# A minibinder against a DUF4258 domain

The surface that this binder covered had two parts. On one side, the target's helices presented aromatic and aliphatic side chains, bordered by acidic ones. On the other, its N-terminal strands offered hydrophobic side chains and exposed backbone. The target was a DUF4258 domain-containing protein from Sphingomonadaceae, and the binder was a helical protein of 78 residues.

Target sequence: MIAFDIDDAGIHTRGRSSLTRHARQRMKDRSIPLSIIEALLDFGERMPCGNGTETCFFTKKSWRHFAAYLGLEARYFERYRSVYVVVANDGEVITTCWRH

Starting binder: NDELSEKQRLVLNKAKAFGIIDEFLANPGVTKKQKKELKKAKKKIKKAKNLKEFKKHAQSLKKFVEKIEADIEKRKNQ

Here is the predicted structure of the unmutated complex.
Amino acid sequence: MIAFDIDDAGIHTRGRSSLTRHARQRMKDRSIPLSIIEALLDFGERMPCGNGTETCFFTKKSWRHFAAYLGLEARYFERYRSVYVVVANDGEVITTCWRH
Amino acid sequence: NDELSEKQRLVLNKAKAFGIIDEFLANPGVTKKQKKELKKAKKKIKKAKNLKEFKKHAQSLKKFVEKIEADIEKRKNQ
């Protein structure tokens, strides 16, 4: 079953992502929009870190897939290609950052 | 978050809805008739000009996919 919620801000496939206080602070410090974090969790690739967490990020393939859904407007989102998140076992976002 | 424009939020929300629709279109349990209706829903969502219009079509999509999942579950129990 695909669960999603709809409110005035839009569609939320994860019931509005749970973030730690640390992750919320990093969002603000690094100017990473919540909507981008949600898109990354929906479309990005996950790679285990070996310590029970996962890194979620766009690969070349996963970005192309996401961009196909965005259409021509994908060019306005290209800078967000370098964003990643670290996710705990329980699905909580621990932190977010720009890749180099 | 407030850093994205309304247009950017609309584009992202459409992308999410299209991903959901394509997941159902790829599901072998979805009938040909249901696929036709999913494609119609996709067109309506594509044409939405603002988040209010998007929300209307997304709510219709939610009801329809819930019906599809119920139909698939009934067939599993036969």
């Amino acid at each position: 079953m695909i669960a999603f919620d709809i409110d005035d801000a839009g569609i939320h496939t994860r019931g509005r992502s749970s973030l730690t206080r640390h992750a919320r602070q990093r969002m603000k410090d690094r100017s990473i929009p919540l909507s981008i974090i949600e898109a990354l969790l929906d479309f990005g690739e996950r790679m285990p870190c070996g310590n029970g967490t996962e890194t979620c990020f766009f690969t070349k393939k996963s970005w192309r897939h996401f961009a196909a859904y965005l259409g021509l407007e994908a060019r306005y989102f290209e800078r967000y290609r370098s964003v990643y998140v670290v996710v705990a076992n329980d699905g909580e976002v621990i932190t977010t950052c720009w890749r180099h | 978050n407030d850093e994205l424009s309304e247009k950017q939020r609309l584009v992202l929300n459409k992308a999410k809805a299209f991903g959901i629709i394509d997941e159902f279109l790829a599901n072998p349990g979805v009938t040909k008739k249901q696929k036709k209706e999913l494609k119609k829903a996709k067109k309506k969502i594509k044409k939405a000009k603002n988040l209010k219009e998007f929300k209307k079509h997304a709510q219709s999509l939610k009801k329809f996919v819930e019906k599809i999942e119920a139909d698939i579950e009934k067939r599993k129990n036969q």

The binder's first helix ran across both parts, its third helix lay against the strands, and its N-terminal loop reached toward the target's Pro33. Every structure and every effect on binding here came from a model's prediction and its rating of the interface, with nothing measured. Each mutant was compared with the incumbent, the best design up to that point.

## The N-terminal loop and the first helix

We began with E3Y+F18R. The binder's Glu3 had only grazed the target's Pro33, while Phe18, in the first helix, rested on the target's Tyr69. The pair was predicted to be neutral, so the starting design stayed. The new tyrosine lay against the target's Ser31, Ile32 and Pro33, and the arginine kept Tyr69 and hydrogen-bonded to its backbone. Extra contacts, then, did not guarantee a better design.

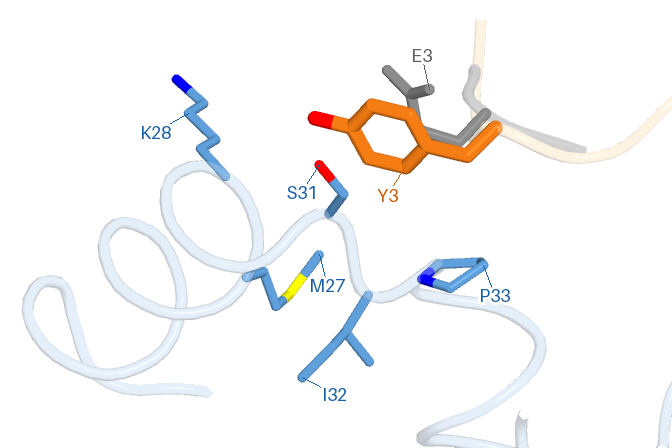
E3Y beside the target's Ser31, Ile32 and Pro33, with the old side chain gray, the new one orange and target residues blue. The close-ups each come from a single predicted structure, whose polar contacts are dashed; some don't hold up in repeat predictions, and the text doesn't count them.

In L4S+E23Y, the loop's Leu4 had nestled among the target's Pro33, Ile36 and Tyr80, and Glu23 had touched the target's Ile2. This mutant was far inferior by the score. The tyrosine still reached Ile2, but the serine found no lasting partner. Losing a hydrophobic anchor for the loop seemed the likelier cause, although the two mutations were not separated.

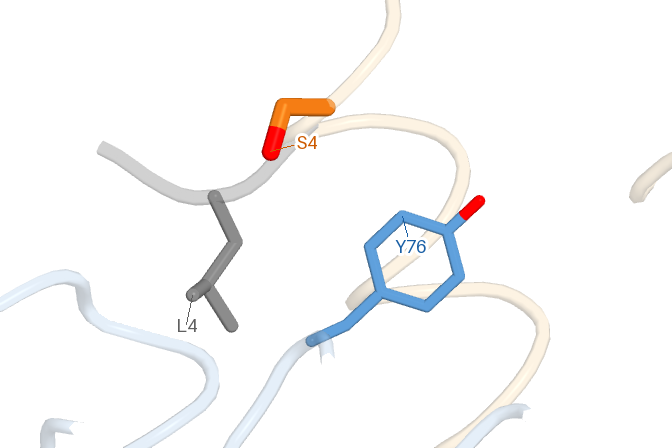
L4S near the target's Tyr76, with the old binder superimposed on the new pose.

E3K+L12T changed the lightly engaged Glu3 along with Leu12, which sat in the first helix against the target's Ser35, Phe66 and Phe77. The model judged this mutant much less likely to bind. It could not place the binder with confidence, so there were no new contacts to read. Plausibly, a short, polar threonine was a poor substitute for leucine against aromatic rings.

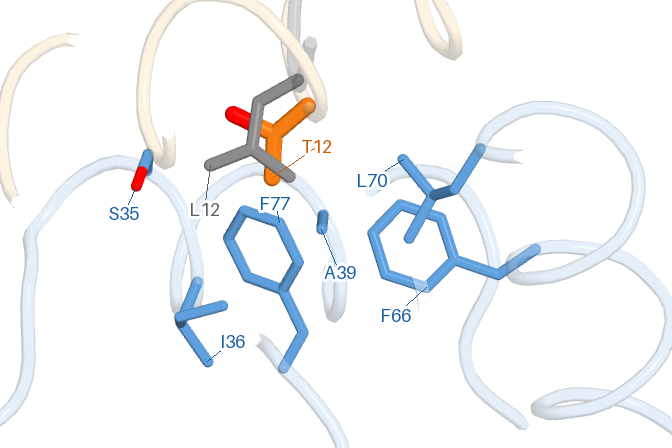
L12T among the target's Ser35, Ile36, Phe66 and Phe77.

Next came E3R+K16I, again at Glu3 and now also at Lys16, which had formed a salt bridge with the target's Glu38 and a hydrogen bond to the backbone of its Ile11. The pair was predicted to diminish binding. The arginine merely brushed the target's Ser31. The isoleucine touched Ile11, Glu38 and Ala39 but made neither polar interaction, which suggested that this acidic spot needed more than bulk.

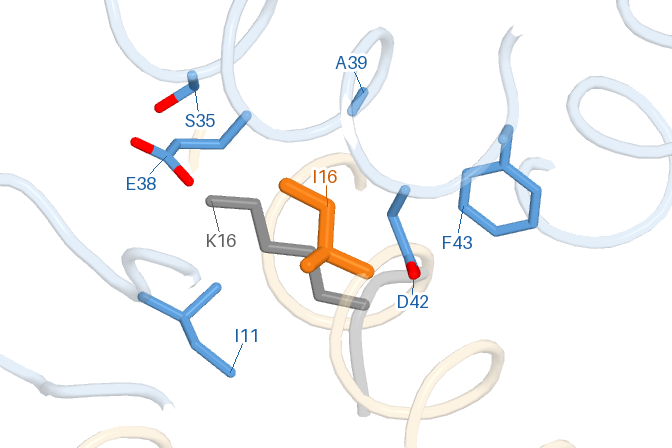
K16I facing the target's Ile11, Glu38, Ala39 and Asp42.

Q8S+A15I altered two residues of the first helix: Gln8, which lay on the target's Phe77, and Ala15, which lay on its Tyr69. The predicted effect was strongly deleterious. No reliable pose emerged, leaving the cause open. Isoleucine may have been too large for the alanine's space, or serine too short to cover Phe77.

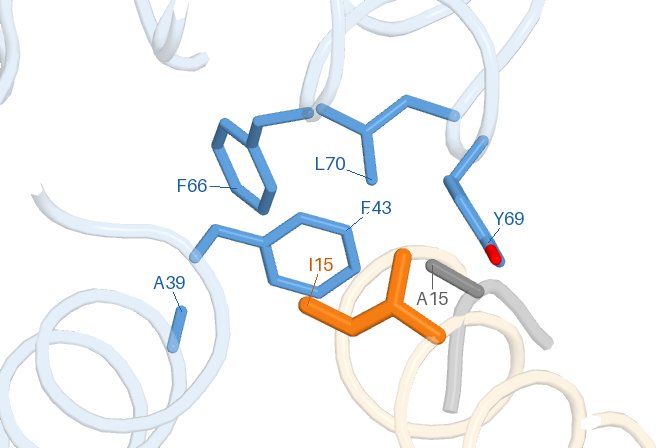
A15I beside the target's Phe43, Phe66, Tyr69 and Leu70.

## The edges of the interface and the third helix

With N1S+E69N we moved to the margins. The binder's Asn1 had touched the target's Met27, while Glu69, in the third helix, touched the target's Met1 and hydrogen-bonded to the Ile2 backbone. The score hardly moved, and the incumbent remained. The serine came free of the target, whereas the asparagine reproduced the glutamate's contacts, so a negative charge seemed unnecessary there.

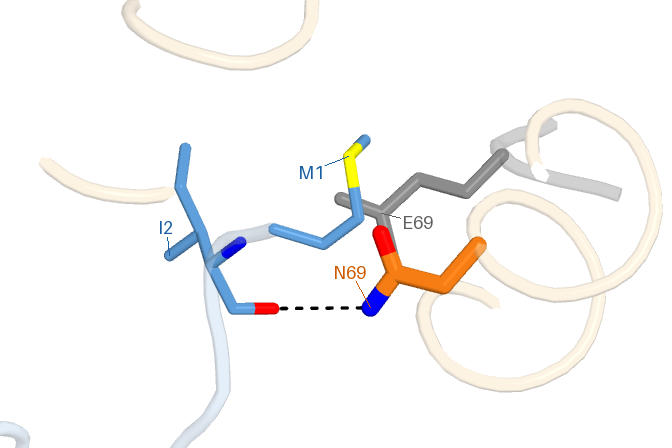
E69N next to the target's Met1 and Ile2.

D22K+F24L lay toward the end of the first helix. Asp22 had leaned on the target's Tyr69 and hydrogen-bonded to it, and Phe24 had covered the target's Ile2. By the model, this mutant was less likely to bind. Both replacements kept their neighbors, but the hydrogen bond disappeared. That loss, or leucine's smaller surface, could have accounted for the decline.

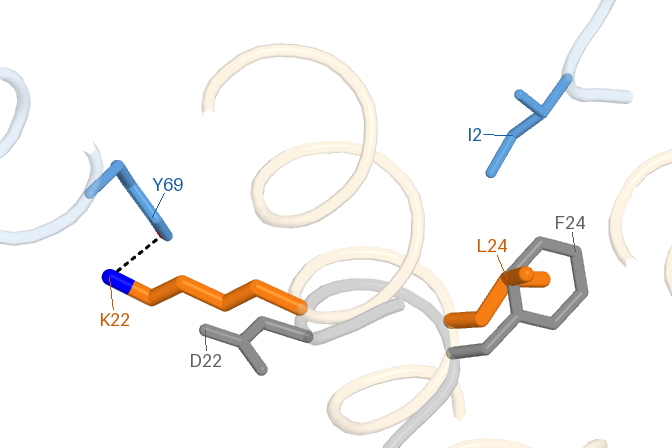
D22K and F24L with the target's Tyr69 and Ile2.

A15V+K62W combined Ala15, on the target's Tyr69, with Lys62 of the third helix. That lysine had lain along the target's Phe4 and Ile6, bonding to the Phe4 backbone and pairing with Asp5. Binding was predicted to diminish sharply. The tryptophan met the target's Ala3, Phe4 and Ile11 but gave up the polar interactions. The valine touched the target's Phe43, Phe66, Tyr69 and Leu70, while the binder's Val11 lost Leu70, so its added contacts may really have been crowding.

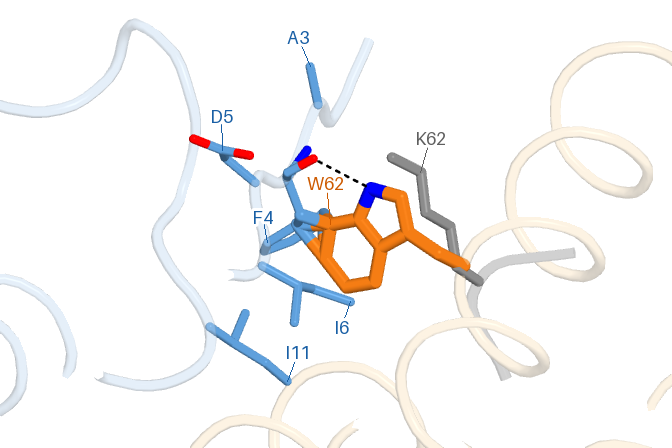
K62W against the target's Phe4, Asp5, Ile6 and Ile11.

## The middle of the first helix and its neighbors

K16R+E23Q returned to Lys16, the partner of the target's Glu38 and Ile11 backbone, and to Glu23, on the target's Ile2. The pair was predicted to boost binding, and it became the incumbent. The glutamine simply stayed on Ile2. The arginine kept the lysine's interactions and added a salt bridge to the target's Asp42 and a hydrogen bond to its Thr13. A broad guanidinium group can serve several acceptors at once, which made arginine the likelier contributor, though it was not tested alone.

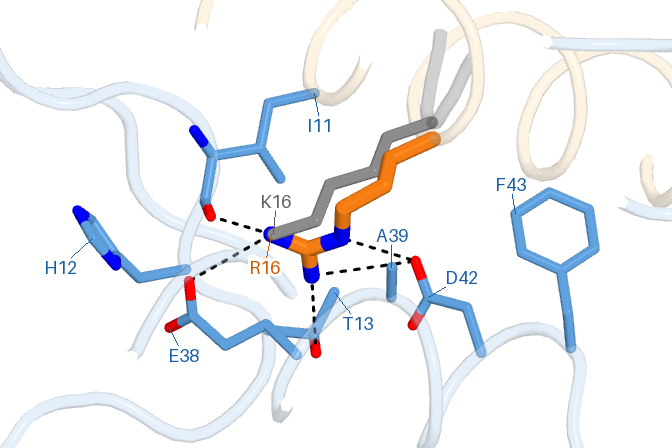
K16R among the target's Ile11, Thr13, Glu38 and Asp42.

On that new background came V11P+A15V. The binder's Val11 had sat against the target's Leu70, Glu73 and Phe77, and Ala15 against its Tyr69. The mutant was markedly inferior by the score. The proline lost Leu70 and, lacking an amide hydrogen, probably strained the helix. The valine again pressed into the target's aromatic cluster. Every enlargement of Ala15 had now accompanied a large predicted loss, but always with a second suspect.

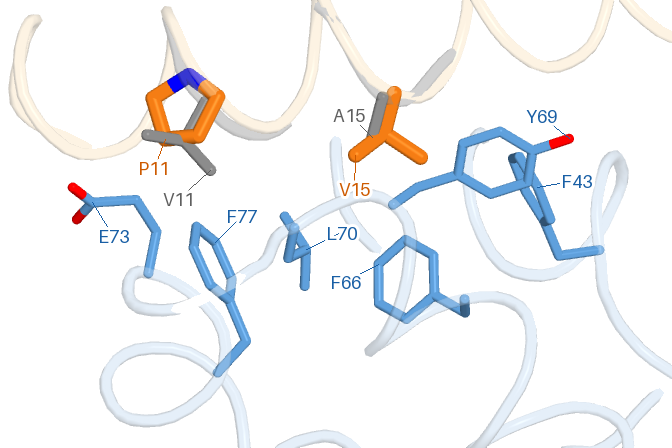
V11P and A15V facing the target's Phe66, Tyr69, Leu70 and Phe77.

Q23V+E69D changed Gln23, on the target's Ile2, and Glu69, which touched the target's Met1 and bonded to the Ile2 backbone. These mutations were predicted to be neutral and were not kept. The valine retained Ile2, and the shorter aspartate retained Met1 without the hydrogen bond. Both positions appeared forgiving.

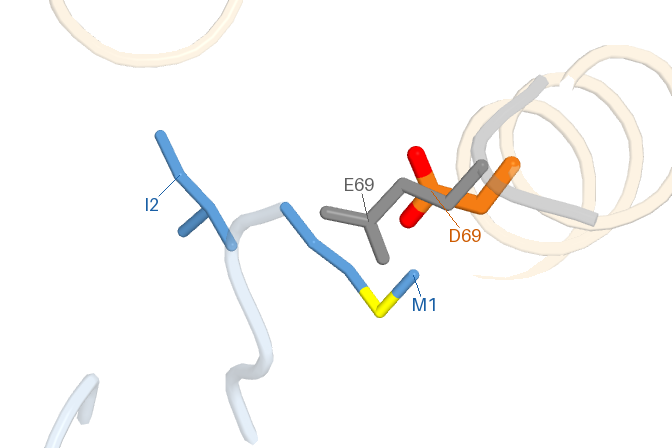
E69D beside the target's Met1 and Ile2.

R9L+G19Y involved two residues of the first helix that had done little. Arg9 had no stable contact, and Gly19 only skimmed the target's Phe43 and Tyr69. The model found this mutant more likely to bind, and it took over as the incumbent. The leucine just grazed the target's Ala9 and Ser35. The tyrosine settled against the target's Asp42, Phe43, His65 and Tyr69 and hydrogen-bonded to the Asp42 backbone. Filling that vacant, aromatic-lined space was the most plausible explanation, although the binder's Asn1 also gained hydrogen bonds to the target's Ser35.

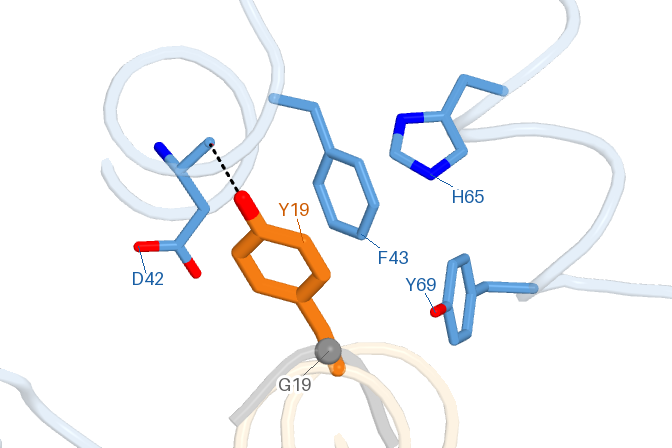
G19Y with the target's Asp42, Phe43, His65 and Tyr69.

## The strand face and the rim

I20V+F54L was made on this incumbent. The binder's Ile20 had touched the target's Ile2, Phe4 and Ile11, and Phe54, from the third helix, also touched Ile11. The predicted effect was deleterious. The valine reached only Phe4, and the leucine no longer held the target at all. Shrinking both side chains probably left this hydrophobic face poorly covered.

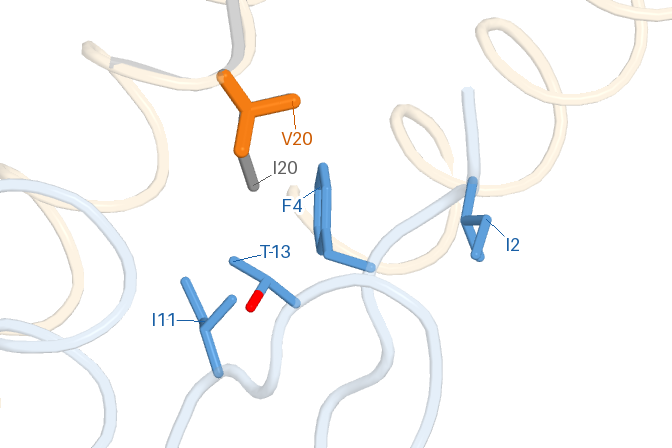
I20V over the target's Ile2, Phe4 and Ile11.

In N1S+F18R, the old Asn1 had hydrogen-bonded to the target's Leu34 and Ser35, and Phe18 had rested on its Tyr69. The mutant was neither superior nor inferior by the score. The serine barely reached the target's Ser31, while the arginine again bonded to the Tyr69 backbone. Either the changes offset each other or the terminal hydrogen bonds were worth little.

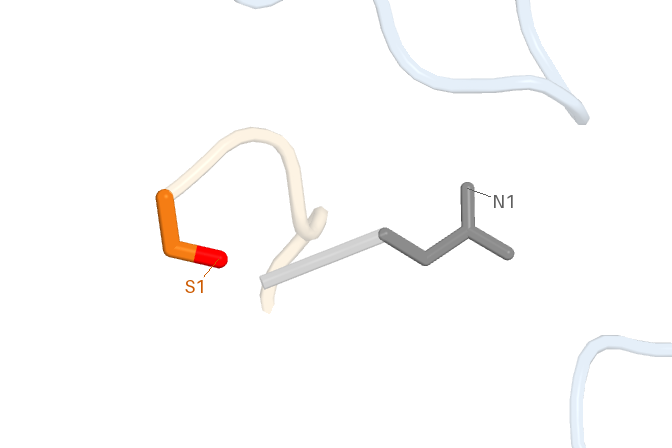
N1S, with the old binder superimposed on the new pose and no target residue near enough to draw.

N1S+E69N then recurred, now replacing an Asn1 bonded to the target's Leu34 and Ser35, together with the Glu69 that met its Met1 and Ile2. Predicted binding was essentially unchanged. The asparagine preserved the glutamate's contacts and the serine had no regular partner, which strengthened the case that the terminal bonds were dispensable.

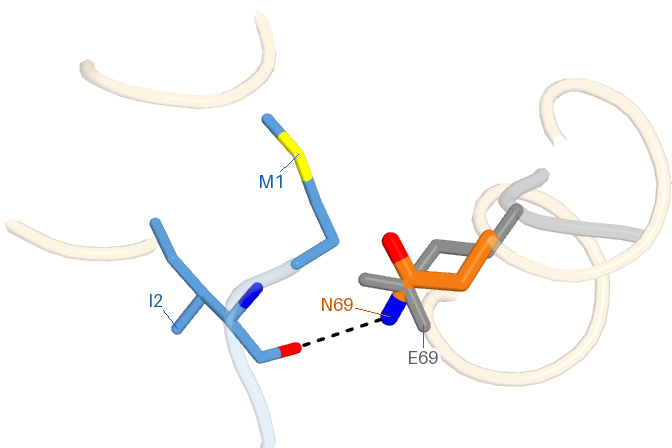
E69N alongside the target's Met1 and Ile2.

I20Y+F24Y replaced Ile20, on the target's Ile2, Phe4 and Ile11, and Phe24, on its Ile2. The model considered the mutant about as likely to bind as the incumbent, which stayed. The binder's Tyr20 kept the hydrophobic contacts and hydrogen-bonded to the target's Thr13 and Asp42. Its Tyr24 bonded to the Ile2 backbone as its Glu69 let go. The strand face evidently had room for larger residues, but the contacts did not explain why nothing was gained.

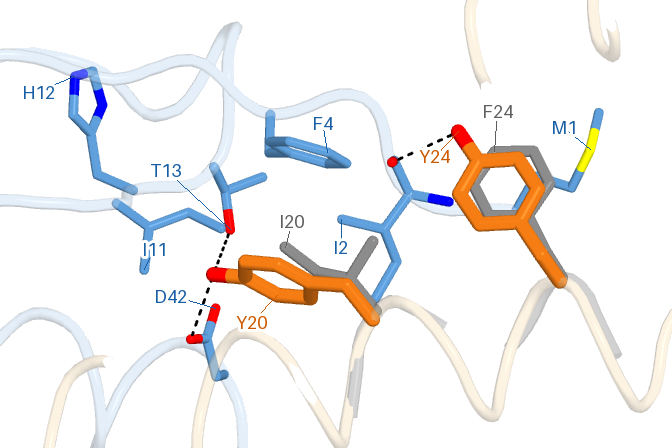
I20Y and F24Y with the target's Ile2, Phe4, Ile11, Thr13 and Asp42.

N1S+F24Y paired the changes at Asn1, bonded to the target's Leu34 and Ser35, and Phe24, lying on its Ile2. This combination was predicted to be neutral. The serine disengaged, and the tyrosine again took the Ile2 backbone bond while the binder's Glu69 lost it, apparently a simple exchange.

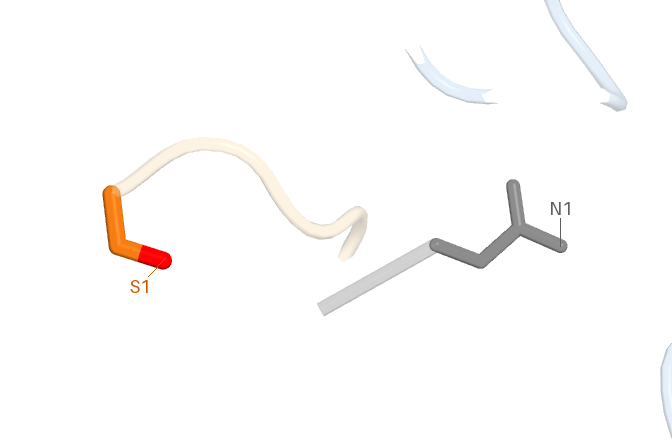
N1S after overlaying the old binder on the new pose, with no target residue within drawing range.

E3R+I72K changed Glu3, by now resting on the target's Ser31, and Ile72, a third-helix residue with no persistent target contact. The score was much the same. Neither new side chain engaged the target. Arginine's being tolerated here pointed toward K16I as the cause of the earlier predicted loss with E3R+K16I, although the background differed.

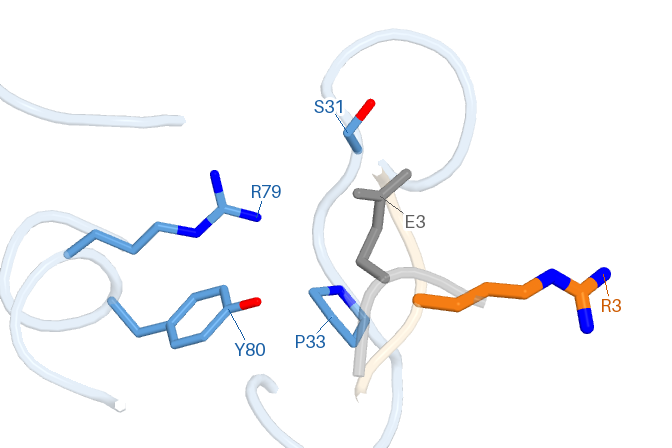
E3R near the target's Ser31, Pro33, Arg79 and Tyr80.

In E3R+Q8H, Glu3 had touched the target's Ser31, and Gln8 had lain on its Phe77 while bonding to the Tyr76 backbone. The mutations were predicted neither to boost nor to diminish binding and were set aside. The arginine stayed clear of the target. The histidine lay against Tyr76 and Phe77, its ring perhaps compensating for the missing hydrogen bond.

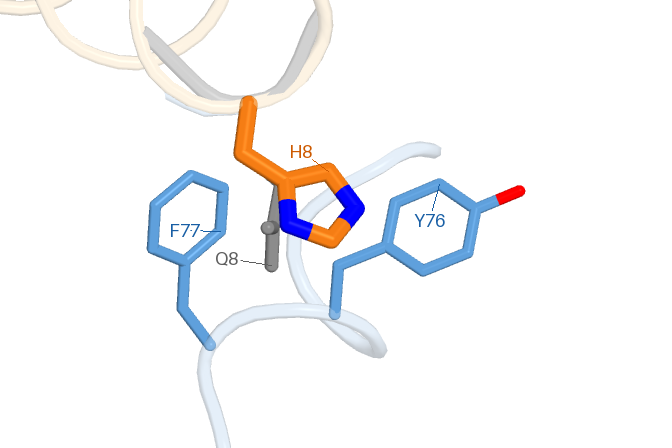
Q8H against the target's Tyr76 and Phe77.

## What this target wanted

The best design carried R9L+K16R+G19Y+E23Q. It was far superior to the start by the score, and its interface was predicted with confidence.

Final binder: NDELSEKQLLVLNKARAFYIIDQFLANPGVTKKQKKELKKAKKKIKKAKNLKEFKKHAQSLKKFVEKIEADIEKRKNQ

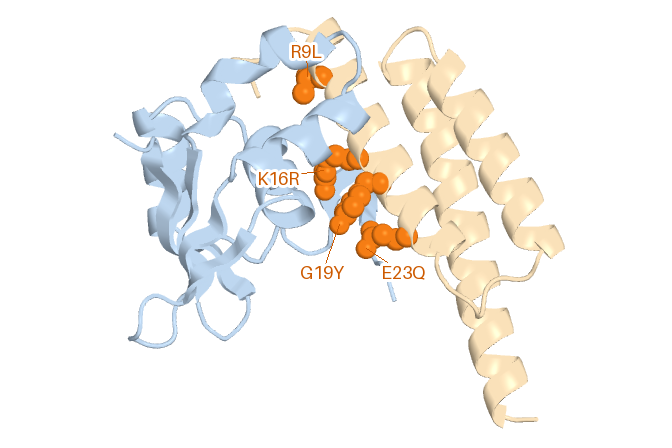
The whole final complex, with the target pale blue, the binder pale orange and side chains differing from the start as orange spheres.

Because mutations came in pairs, the lessons for single positions remained inferences. The predictions favored a first helix with arginine at 16, spanning the target's Glu38 and Asp42, and tyrosine at 19, filling the space by its Phe43, His65 and Tyr69. They also favored keeping the binder's Leu4, Val11 and Leu12 on the target's hydrophobic helical face, with a small alanine at 15.

Over the target's strands, the model preferred substantial hydrophobic residues at binder positions 20, 24 and 54, with tyrosine acceptable at the first two. The binder's Lys62 on those strands and Asp22 on the target's Tyr69 also seemed worth keeping. Binder positions 1, 3, 18, 23, 69 and 72 accepted substitutions with little predicted effect.

The predictions argued against small polar residues at the hydrophobic anchors, proline within the first helix, branched side chains at 15, tryptophan at 62, and losing the positive charge that faced the target's acidic patch.